# Antibody Fv design against an OmpA-OmpF porin

The target is an OOP-family OmpA-OmpF porin from Marinagarivorans, possibly a single domain of it.

Target sequence (residues cited without a prefix): MNYVSINGERYEKRLLDLATTYTTGRGEGELSKKEVLSLITCAKDGMSVTEPELKTLYFIRQNFNFSRAAIELFDAQMLTL

Starting Fv (heavy chain H: and light chain L:, each numbered sequentially): VH: QVQLKQSDAELVKPGASVKISCKASGYTFIGLRMHWVKQKPEQGLDWIGYINSNNGITKYNEKFKDKVTLTADKSSSTASMHLNSLTSEDSAVYFCKRVLVLASYWGQGTTLTVSS VL: DILMTQSHKFMSTSVGDRVSITCKASQDVRNYLAWYQQKPGRSPKVLIYSATKRHTGVPDRFTGSGSGTDFTLTISNVQSEDLTDYFCQQDLNQQLTFGVGTKLELK

The two are predicted to dock like this:
């Protein structure tokens, strides 16, 4: 199953797993600029971003820590979606 | 499915300390933040800060930095807020909230009354 | 700190009317803006996230609009259960700030 269902909303498991992996075991627990680019690239693979993918990216934005450069890149990329 | 259950209302005297807890149940993802918010009647909502329950990373609103300490116990899925040196200005409803999806989930609130 | 201003603390309306509640941010918050409804004695419930997107189960009569610094929650065909408090919130910099709220009451 490629989705996680939470209170009737579907989220992309791949993106959640990546964000979790990127922030687990690191001293600061922050997404880096490189990791943000990887997340966005993963969401865009092959096609336009789906609604579950977009919801998952917003969830990550609000729940995970980012370096300053990473959050600026993330927000800029979100404008293109 | 996801629920935030807060500890019961407290009535305390000025100068005391209090601990308000928030237990999460349902699905919980590593890296999730627990936010704390203060609401006084007619003054709206004040963000207090957050704690990441998995690694203990915190961020505080400067207004509350010397008043509040946030902690979390990953094994019990419980976040706690300790308020020190209570005054009548600390009388309010305190909420925990979590952003689990594109929407926020709020605890039921804990009413704190500081009265001499 | 990003200040969120709701210019009207109270607004009067009638059942069936259309009302617009405004929120202004002290700096560009892009679309990181949410609207909440709060009934007396209850916790806030999200209506709108990302400035314009309705949360699951929120009736179509609730519409969010705006971006940047100026945001509006519009309630068309106001129902009696809508006569309660509404707050905006920003989450651009992961430090939440809230509007003081607008109470919608019967004219």
């Amino acid at each position: 199953m490629n989705y996680v269902s939470i209170n009737g909303e579907r989220y992309e498991k791949r993106l959640l797993d990546l964000a979790t992996t990127y922030t687990t075991g690191r001293g600061e627990g922050e997404l880096s600029k490189k990791e943000v680019l990887s997340l966005i690239t993963c969401a865009k693979d092959g096609m336009s971003v789906t609604e579950p993918e977009l919801k998952t990216l917003y969830f990550i934005r609000q729940n995970f820590n980012f370096s300053r450069a990473a959050i600026e890149l993330f927000d800029a990329q979100m404008l293109t979606l | 499915q996801v629920q935030l259950k807060q500890s019961d209302a407290e009535l305390v005297k000025p100068g005391a300390s209090v601990k308000i807890s928030c237990k999460a149940s349902g699905y919980t993802f590593i890296g999730l933040r627990m936010h704390w918010v203060k609401q006084k009647p007619e003054q709206g909502l004040d963000w207090i800060g957050y704690i990441n329950s998995n690694n203990g990373i915190t961020k505080y609103n400067e207004k509350f930095k010397d008043k509040v300490t946030l902690t979390a116990d990953k094994s019990s899925s419980t976040a706690s807020m300790h308020l020190n040196s209570l005054t009548s200005e600390d009388s309010a409803v305190y909420f925990c909230k979590r952003v689990l999806v594109l929407a926020s989930y709020w605890g039921q609130g804990t009413t704190l009354t500081v009265s001499s | 700190d990003i200040l969120m201003t709701q210019s009207h603390k109270f607004m009067s309306t009638s059942v069936g009317d259309r009302v617009s509640i405004t929120c202004k941010a002290s700096q560009d918050v892009r679309n990181y803006l949410a609207w909440y409804q709060q009934k007396p004695g209850r916790s806030p419930k999200v209506l709108i996230y990302s400035a314009t997107k309705r949360h699951t189960g929120v009736p179509d009569r609730f519409t969010g609009s705006g971006s940047g610094t100026d945001f509006t929650l519009t309630i068309s065909n106001v129902q009696s259960e809508d006569l309660t408090d509404y707050f905006c919130q920003q989450d651009l910099n992961q430090q939440l700030t809230f509007g003081v709220g607008t109470k919608l009451e019967l004219k």

All structures here are computed models of the binder with its target, and every binding outcome is a prediction drawn from them, not a measurement.

## Step 1: H:F29->N, H:Y50->W, L:D91->N

Together these substitutions are predicted to be neutral, and the starting design remains the current lead. In CDR-L3, L:N91 stays against Q62 and adds a hydrogen bond to it. CDR-H1 gives up the contact between H:F29 and L16, while H:W50 in CDR-H2 loses the tyrosine's faint touch on N65. The pose shifts, breaking hydrogen bonds from H:R33 to the F64 backbone and from the H:L102 backbone to Y11, so gains and losses may cancel.

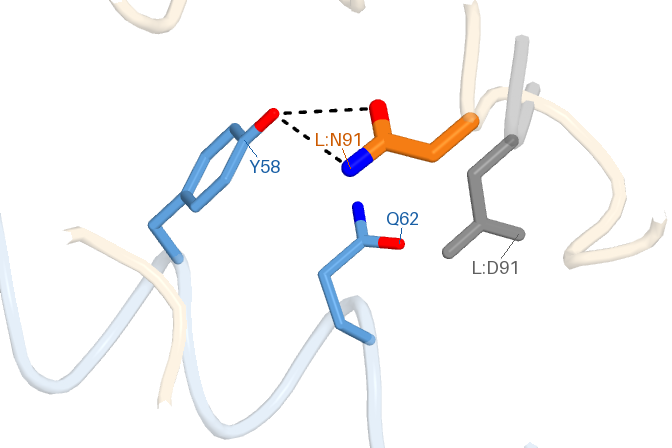
L:D91->N beside Y58 and Q62, with the old side chain in gray, the new one in orange and target residues in blue. Each close-up shows one of several predicted models, with close polar atoms joined by dashes; the text goes by what most predictions agree on, which may be fewer bonds.

## Step 2: H:I57->L, L:Y32->F, L:T56->S

The predicted effect is again neutral, and nothing is carried forward. Without its hydroxyl, L:F32 in CDR-L1 cannot hydrogen-bond to D75; it also leaves Y58 but still lies against R61 and D75. L:S56 preserves the CDR-L2 hydrogen bond to E9, and H:L57 is as peripheral as the isoleucine. A new bond from L:D91 to Q62 may offset the loss.

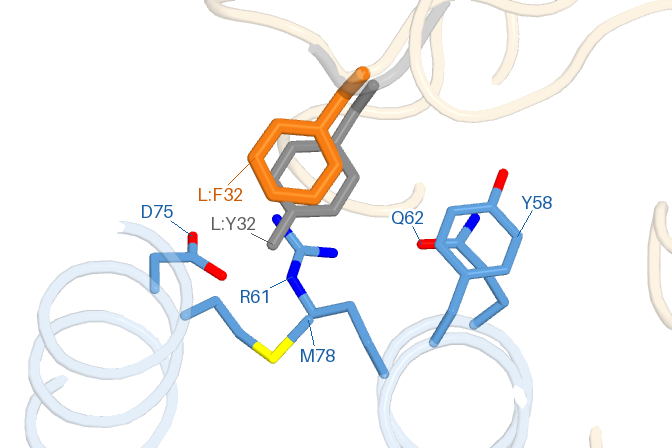
L:Y32->F among Y58, R61, Q62, D75 and M78.

## Step 3: L:Y32->K

This substitution is predicted to be deleterious and is dropped. The tyrosine lies against Y58, R61 and D75 and hydrogen-bonds to D75, whereas the lysine variant cannot be placed reliably on the target. Lysine could in principle pair with D75, but a flexible positive charge beside R61 may be a poor fit.

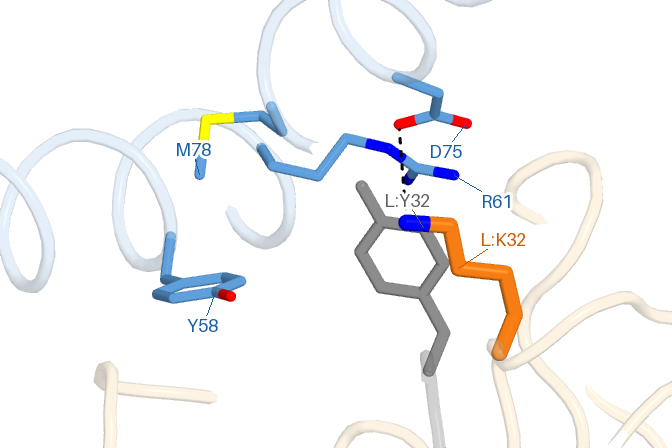
L:Y32->K with Y58, R61, D75 and M78.

## Step 4: H:R33->F

Phenylalanine here is predicted to be beneficial, and the variant becomes the current lead. In CDR-H1, the arginine rests on N63 and hydrogen-bonds to N65 and the F64 backbone. The ring gives up those bonds but covers Q62, N63, F64 and N65, where a target helix runs into a loop.

CDR-H2 then takes up N65: H:Y50 and H:N52 hydrogen-bond to it, and H:I57 settles against it. Broader coverage and these new partners probably outweigh the losses, which include the H:L102 backbone bond to Y11.

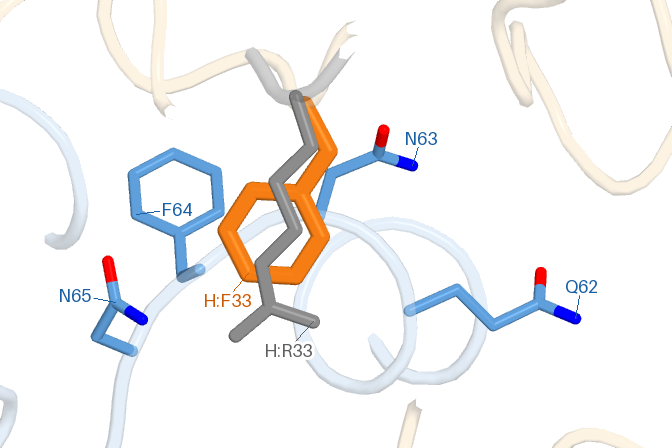
H:R33->F with Q62, N63, F64 and N65.

## Step 5: H:F29->Y, H:V101->G, L:N31->Y

This combination is predicted to be neutral, so the current lead stands. H:Y29 reaches L16, which the phenylalanine no longer holds in the current lead. In CDR-H3, H:G101 loses the valine's packing with E9 and Y11 but retains the backbone hydrogen bond to Y11. L:Y31 in CDR-L1 forfeits the asparagine's bond to Y58 and finds no lasting partner.

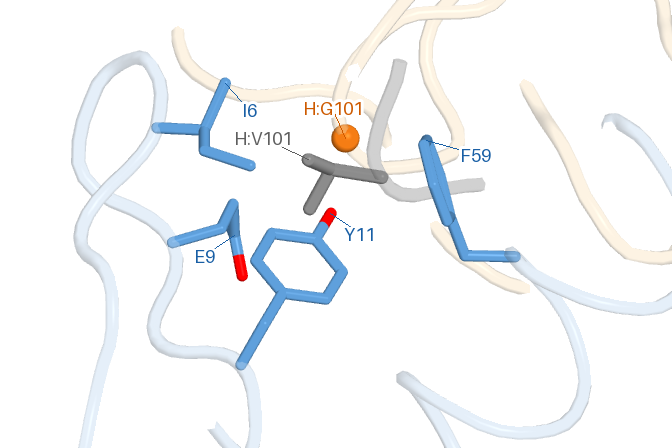
H:V101->G near I6, E9, Y11 and F59.

## Step 6: H:F33->S

Serine is predicted to be deleterious, and H:F33 stays. The small side chain only grazes N63 and N65, where the ring spans Q62 through N65. H:I57 also parts from N65, and H:V99 from Q62. New contacts nearby, including H:L32 with F64, apparently cannot replace the aromatic surface.

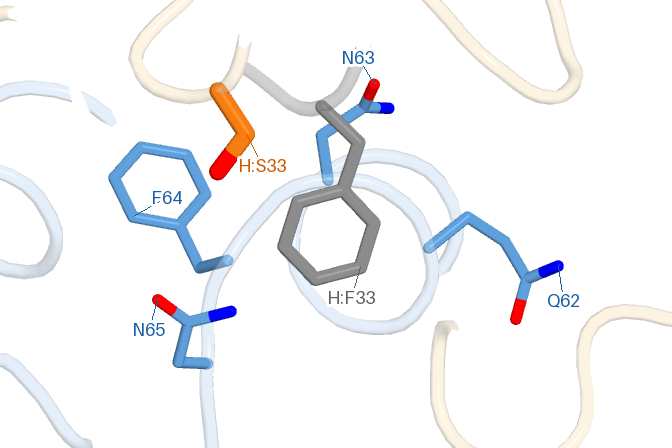
H:F33->S with Q62, N63, F64 and N65.

## Step 7: L:N31->Y, L:Y32->P, L:S50->M

The trio is predicted to be beneficial, and all three enter the current lead. L:Y31 trades the asparagine's bond to Y58 for packing against Y58, D75, M78 and L79, plus a hydrogen bond to D75. L:P32 keeps only the old tyrosine's contact with R61. In CDR-L2, L:M50 reaches L54 and Y58, where serine contributes no stable contact.

Nearby, L:Y49 meets Y58, and L:D91 gains a salt bridge and a backbone hydrogen bond to R61. L:R30 loses its salt bridge to D75 but also its unfavorable closeness to R61. Since L:Y31 finds no partner in step 5, proline may be making room for it, though no substitution can be credited alone.

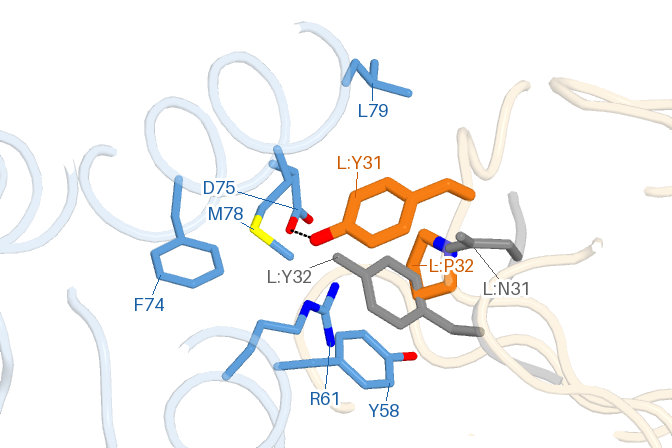
L:N31->Y and L:Y32->P with Y58, R61, F74, D75, M78 and L79.

## Step 8: H:F33->S

With the revised light chain, serine is still predicted to be deleterious and is not kept. Coverage of Q62 through N65 shrinks to a light touch on N63 and N65, and the backbone bond to N63 disappears. CDR-H2 gains contacts with G29 and N65, yet the repeated result suggests that the ring matters in either background.

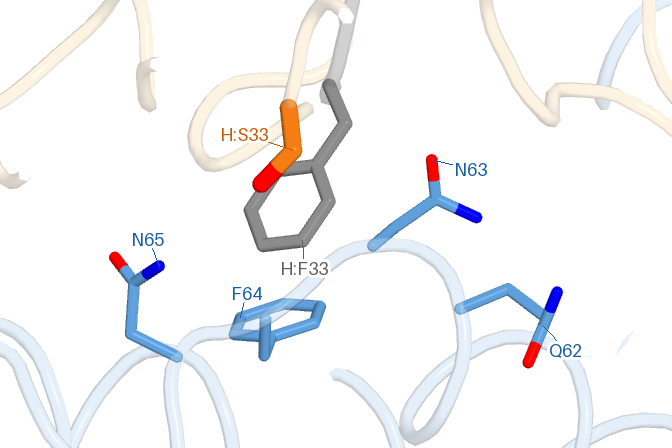
H:F33->S beside Q62, N63, F64 and N65.

## Step 9: H:F33->A, H:Y105->T, L:Q94->F

The prediction for this set is deleterious, leaving the current lead in place. H:A33 loses its hold on the target, and H:T105 in CDR-H3 gives up the tyrosine's hydrogen bond to N7. In CDR-L3, L:F94 lies against R61 and I71 but cannot reproduce the glutamine's bonds to the R61 and F64 backbones. The serine results make position 33 a likely contributor, though all three may cost something.

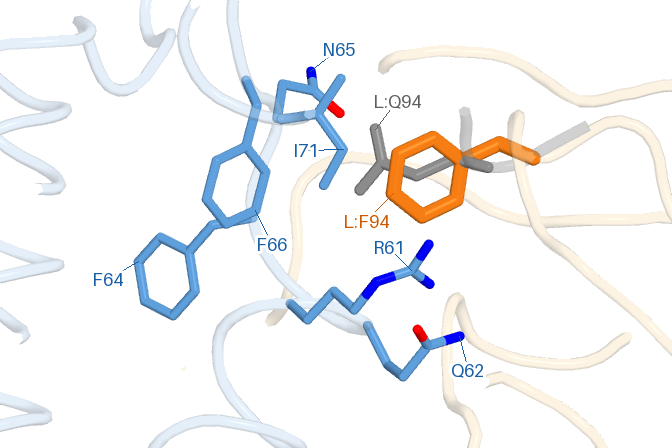
L:Q94->F with R61, Q62, F64, N65, F66 and I71.

## Step 10: H:L32->T, H:N55->T, L:Q94->L

These substitutions are predicted to be strongly deleterious and are discarded. The binder adopts a different pose, in which H:T32 lacks the leucine's CDR-H1 contacts with F59 and N63. L:L94 sits against R61 and Q62, without the glutamine's backbone bonds or its contact with I71. H:T55 in CDR-H2 moves closer to N65, probably a small return for losing anchors on both chains.

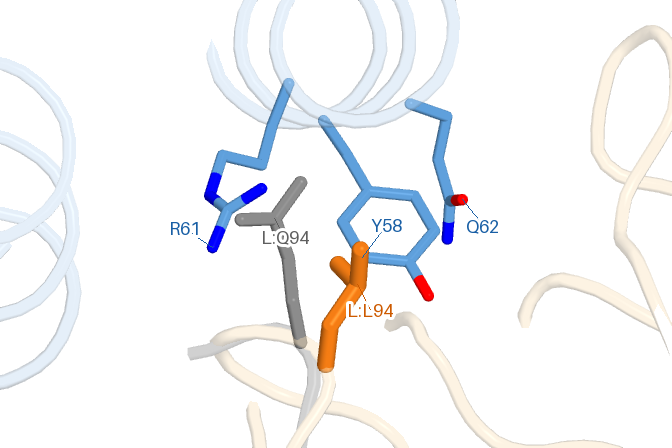
L:Q94->L with Y58, R61 and Q62, the old binder overlaid on the new pose.

## Step 11: H:N52->H, H:V101->W, L:Q94->I

A strongly deleterious effect is predicted, and the current lead is unchanged. H:H52 loses the asparagine's bond to N65, and H:Y50 and H:I57 let go of that residue too. L:I94 only brushes R61 and F64, with no side-chain polar group to bond to their backbones. H:W101 retains I6 and Y11 and exchanges E9 for F59, but its added bulk does not appear to compensate for the broken hydrogen bonds.

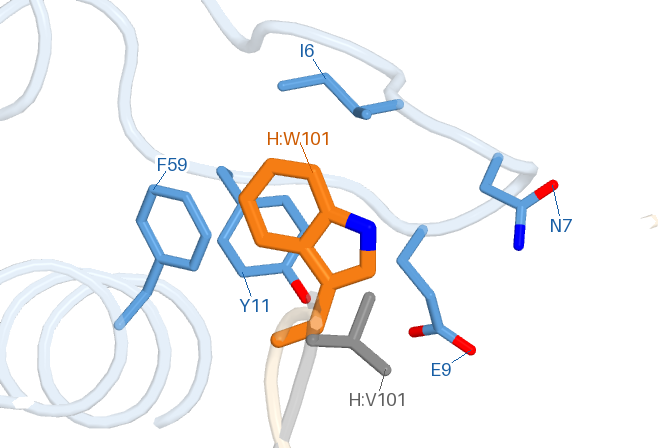
H:V101->W among I6, N7, E9, Y11 and F59.

## Step 12: H:G31->M, H:L100->I

The pair is predicted to be neutral and is not adopted. H:G31 in CDR-H1 is only marginally in contact with N63, and methionine establishes no interaction. In CDR-H3, leucine and isoleucine at H:100 both skim I6, Y11 and F59. Neither side chain seems to bear much of the interface.

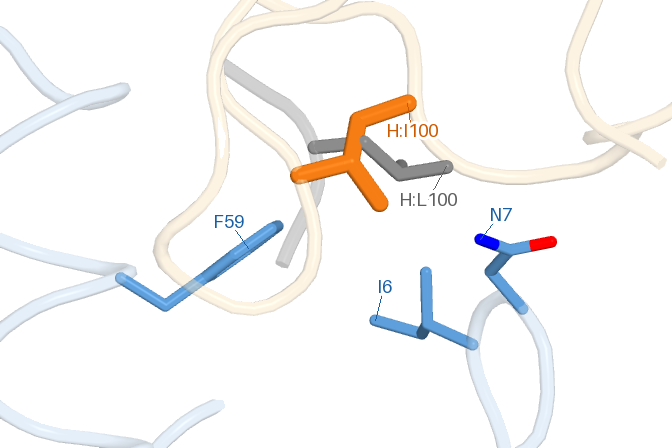
H:L100->I near I6, N7 and F59.

## Step 13: H:I57->L, H:V99->Q, L:R30->Y

The current lead holds, as these changes are predicted to be neutral. H:L57 rests on N65 just as isoleucine does. H:Q99 in CDR-H3 preserves both the contact with Q62 and the hydrogen bond to N63, which comes from the backbone and so needs no particular side chain. L:Y30 sheds only the arginine's loose contacts with E72, D75, A76 and L79.

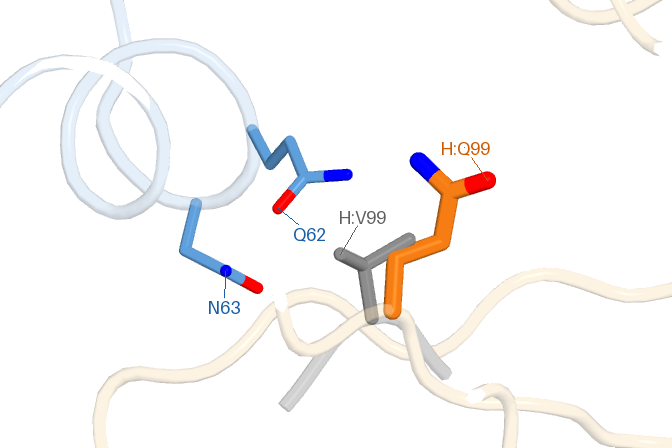
H:V99->Q beside Q62 and N63.

## Step 14: H:V101->G, L:K53->E

This pair is predicted to be beneficial, and both substitutions join the current lead. The contacts do not explain the gain. H:G101 exchanges packing with I6, E9 and Y11 for slight contact with Y11 and F59. L:E53 in CDR-L2 leaves the lysine's partner L54 and just reaches Y58, from which L:Y31 withdraws.

Glycine may relax CDR-H3, or the charge reversal may suit a helix bearing K55 and R61. Neither is tested alone, and the same glycine belongs to a neutral set in step 5.

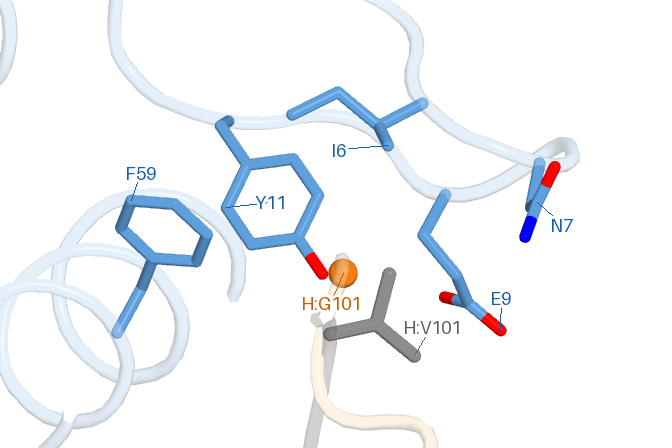
H:V101->G with I6, N7, E9, Y11 and F59.

## Step 15: H:L32->D, L:Y49->R, L:D91->P

Predicted to be strongly deleterious, this variant is set aside. It has no dependable modeled pose, so only the original contacts can be described. H:L32 lies against N63, the framework residue L:Y49 lies against Y58, and L:D91 holds R61 through a salt bridge and a backbone hydrogen bond. Putting charges at two packing positions while removing R61's acidic partner plausibly disrupts several regions at once.

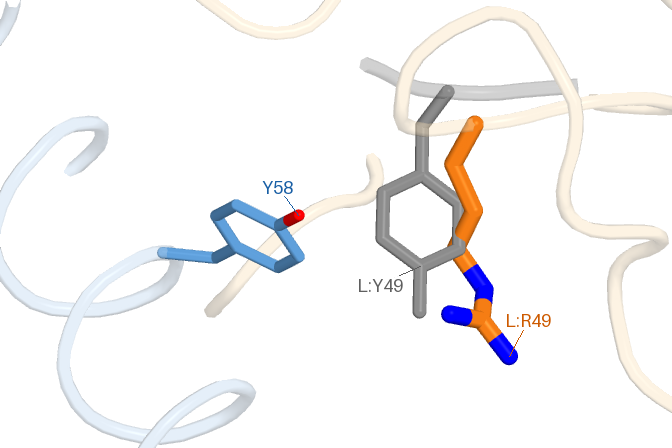
L:Y49->R beside Y58, the variant overlaid on the earlier design's pose.

## Step 16: H:L32->E, H:Y50->S, H:N55->Y

Here too the prediction is strongly deleterious, and none of the changes is retained. H:E32 loses the contact with N63, H:S50 loses the hydrogen bond to N65, and H:F33 slips off Q62. H:Y55 extends to G29 and bonds to the T23 backbone, but this peripheral gain seems insufficient. Every polar or acidic replacement of H:L32 accompanies a large predicted decline, always alongside other substitutions.

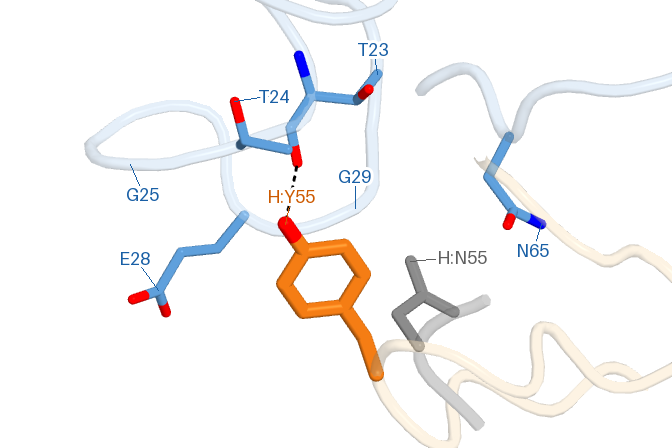
H:N55->Y with T23, T24, G25, E28, G29 and N65.

## Step 17: L:P32->W, L:N93->Y

These substitutions are predicted to be neutral, so the current lead is kept. Where proline just meets R61, L:W32 covers Y58, R61, Q62 and D75 and hydrogen-bonds to D75. L:Y93 in CDR-L3 turns glancing contacts into packing with R68, I71 and E72, with a hydrogen bond to E72.

However, L:Y31 loses its bond to D75, while L:R30 loses its bond to the E72 backbone and comes close to the like-charged R61. The larger rings seem to displace existing interactions about as much as they add new ones.

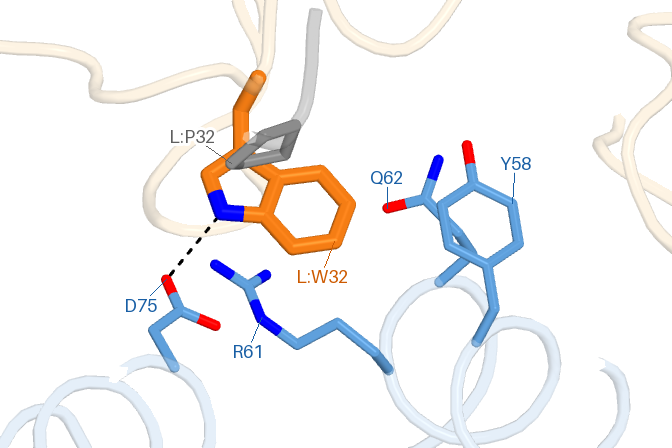
L:P32->W among Y58, R61, Q62 and D75.

## Final design and what the target favors

The best design is the current lead from step 14, carrying H:R33->F, H:V101->G, L:N31->Y, L:Y32->P, L:S50->M and L:K53->E. It is predicted to bind far better than the starting Fv, and its interface is modeled with confidence.

Final sequence: VH: QVQLKQSDAELVKPGASVKISCKASGYTFIGLFMHWVKQKPEQGLDWIGYINSNNGITKYNEKFKDKVTLTADKSSSTASMHLNSLTSEDSAVYFCKRVLGLASYWGQGTTLTVSS VL: DILMTQSHKFMSTSVGDRVSITCKASQDVRYPLAWYQQKPGRSPKVLIYMATERHTGVPDRFTGSGSGTDFTLTISNVQSEDLTDYFCQQDLNQQLTFGVGTKLELK

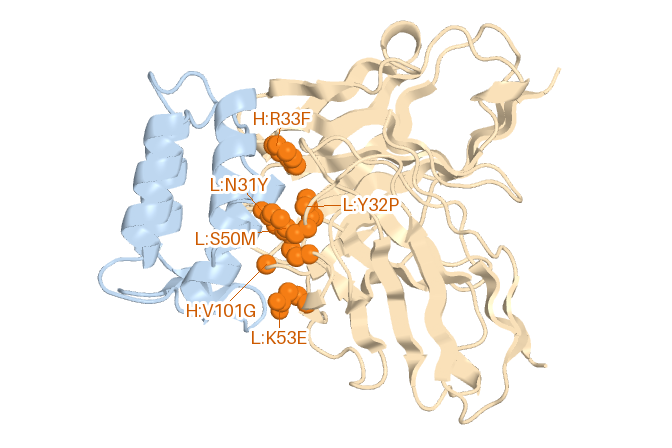
The final complex, with the target in pale blue, the binder in pale orange and side chains that differ from the start as orange spheres.

The predictions most clearly favor an aromatic ring at H:33, covering Q62 through N65; phenylalanine outperforms both arginine and serine in single substitutions. Around it, they support leucine at H:32 against N63 and hydrogen-bonding side chains at H:50 and H:52 for N65. They also support glutamine at L:94 for the R61 and F64 backbones, and aspartate at L:91 for R61. The evidence for these surrounding positions comes from combined substitutions.

Along the target's helices, the models favor aromatic or hydrophobic groups around Y58, supplied by L:Y49, L:M50 and H:L102. L:Y31 bonds to D75 and covers M78 and L79, apparently helped by a compact neighbor at L:32. Hydrogen bonds from H:Y105 to N7 and L:T56 to E9 complete the edge, while H:31, H:57, H:99 and H:100 appear tolerant of the changes tried.

The predictions argue against small residues at H:33, lysine at L:32, polar or acidic residues at H:32, and hydrophobic replacements for L:Q94. Extra bulk at the rim shows no predicted advantage when it comes at the expense of established hydrogen bonds.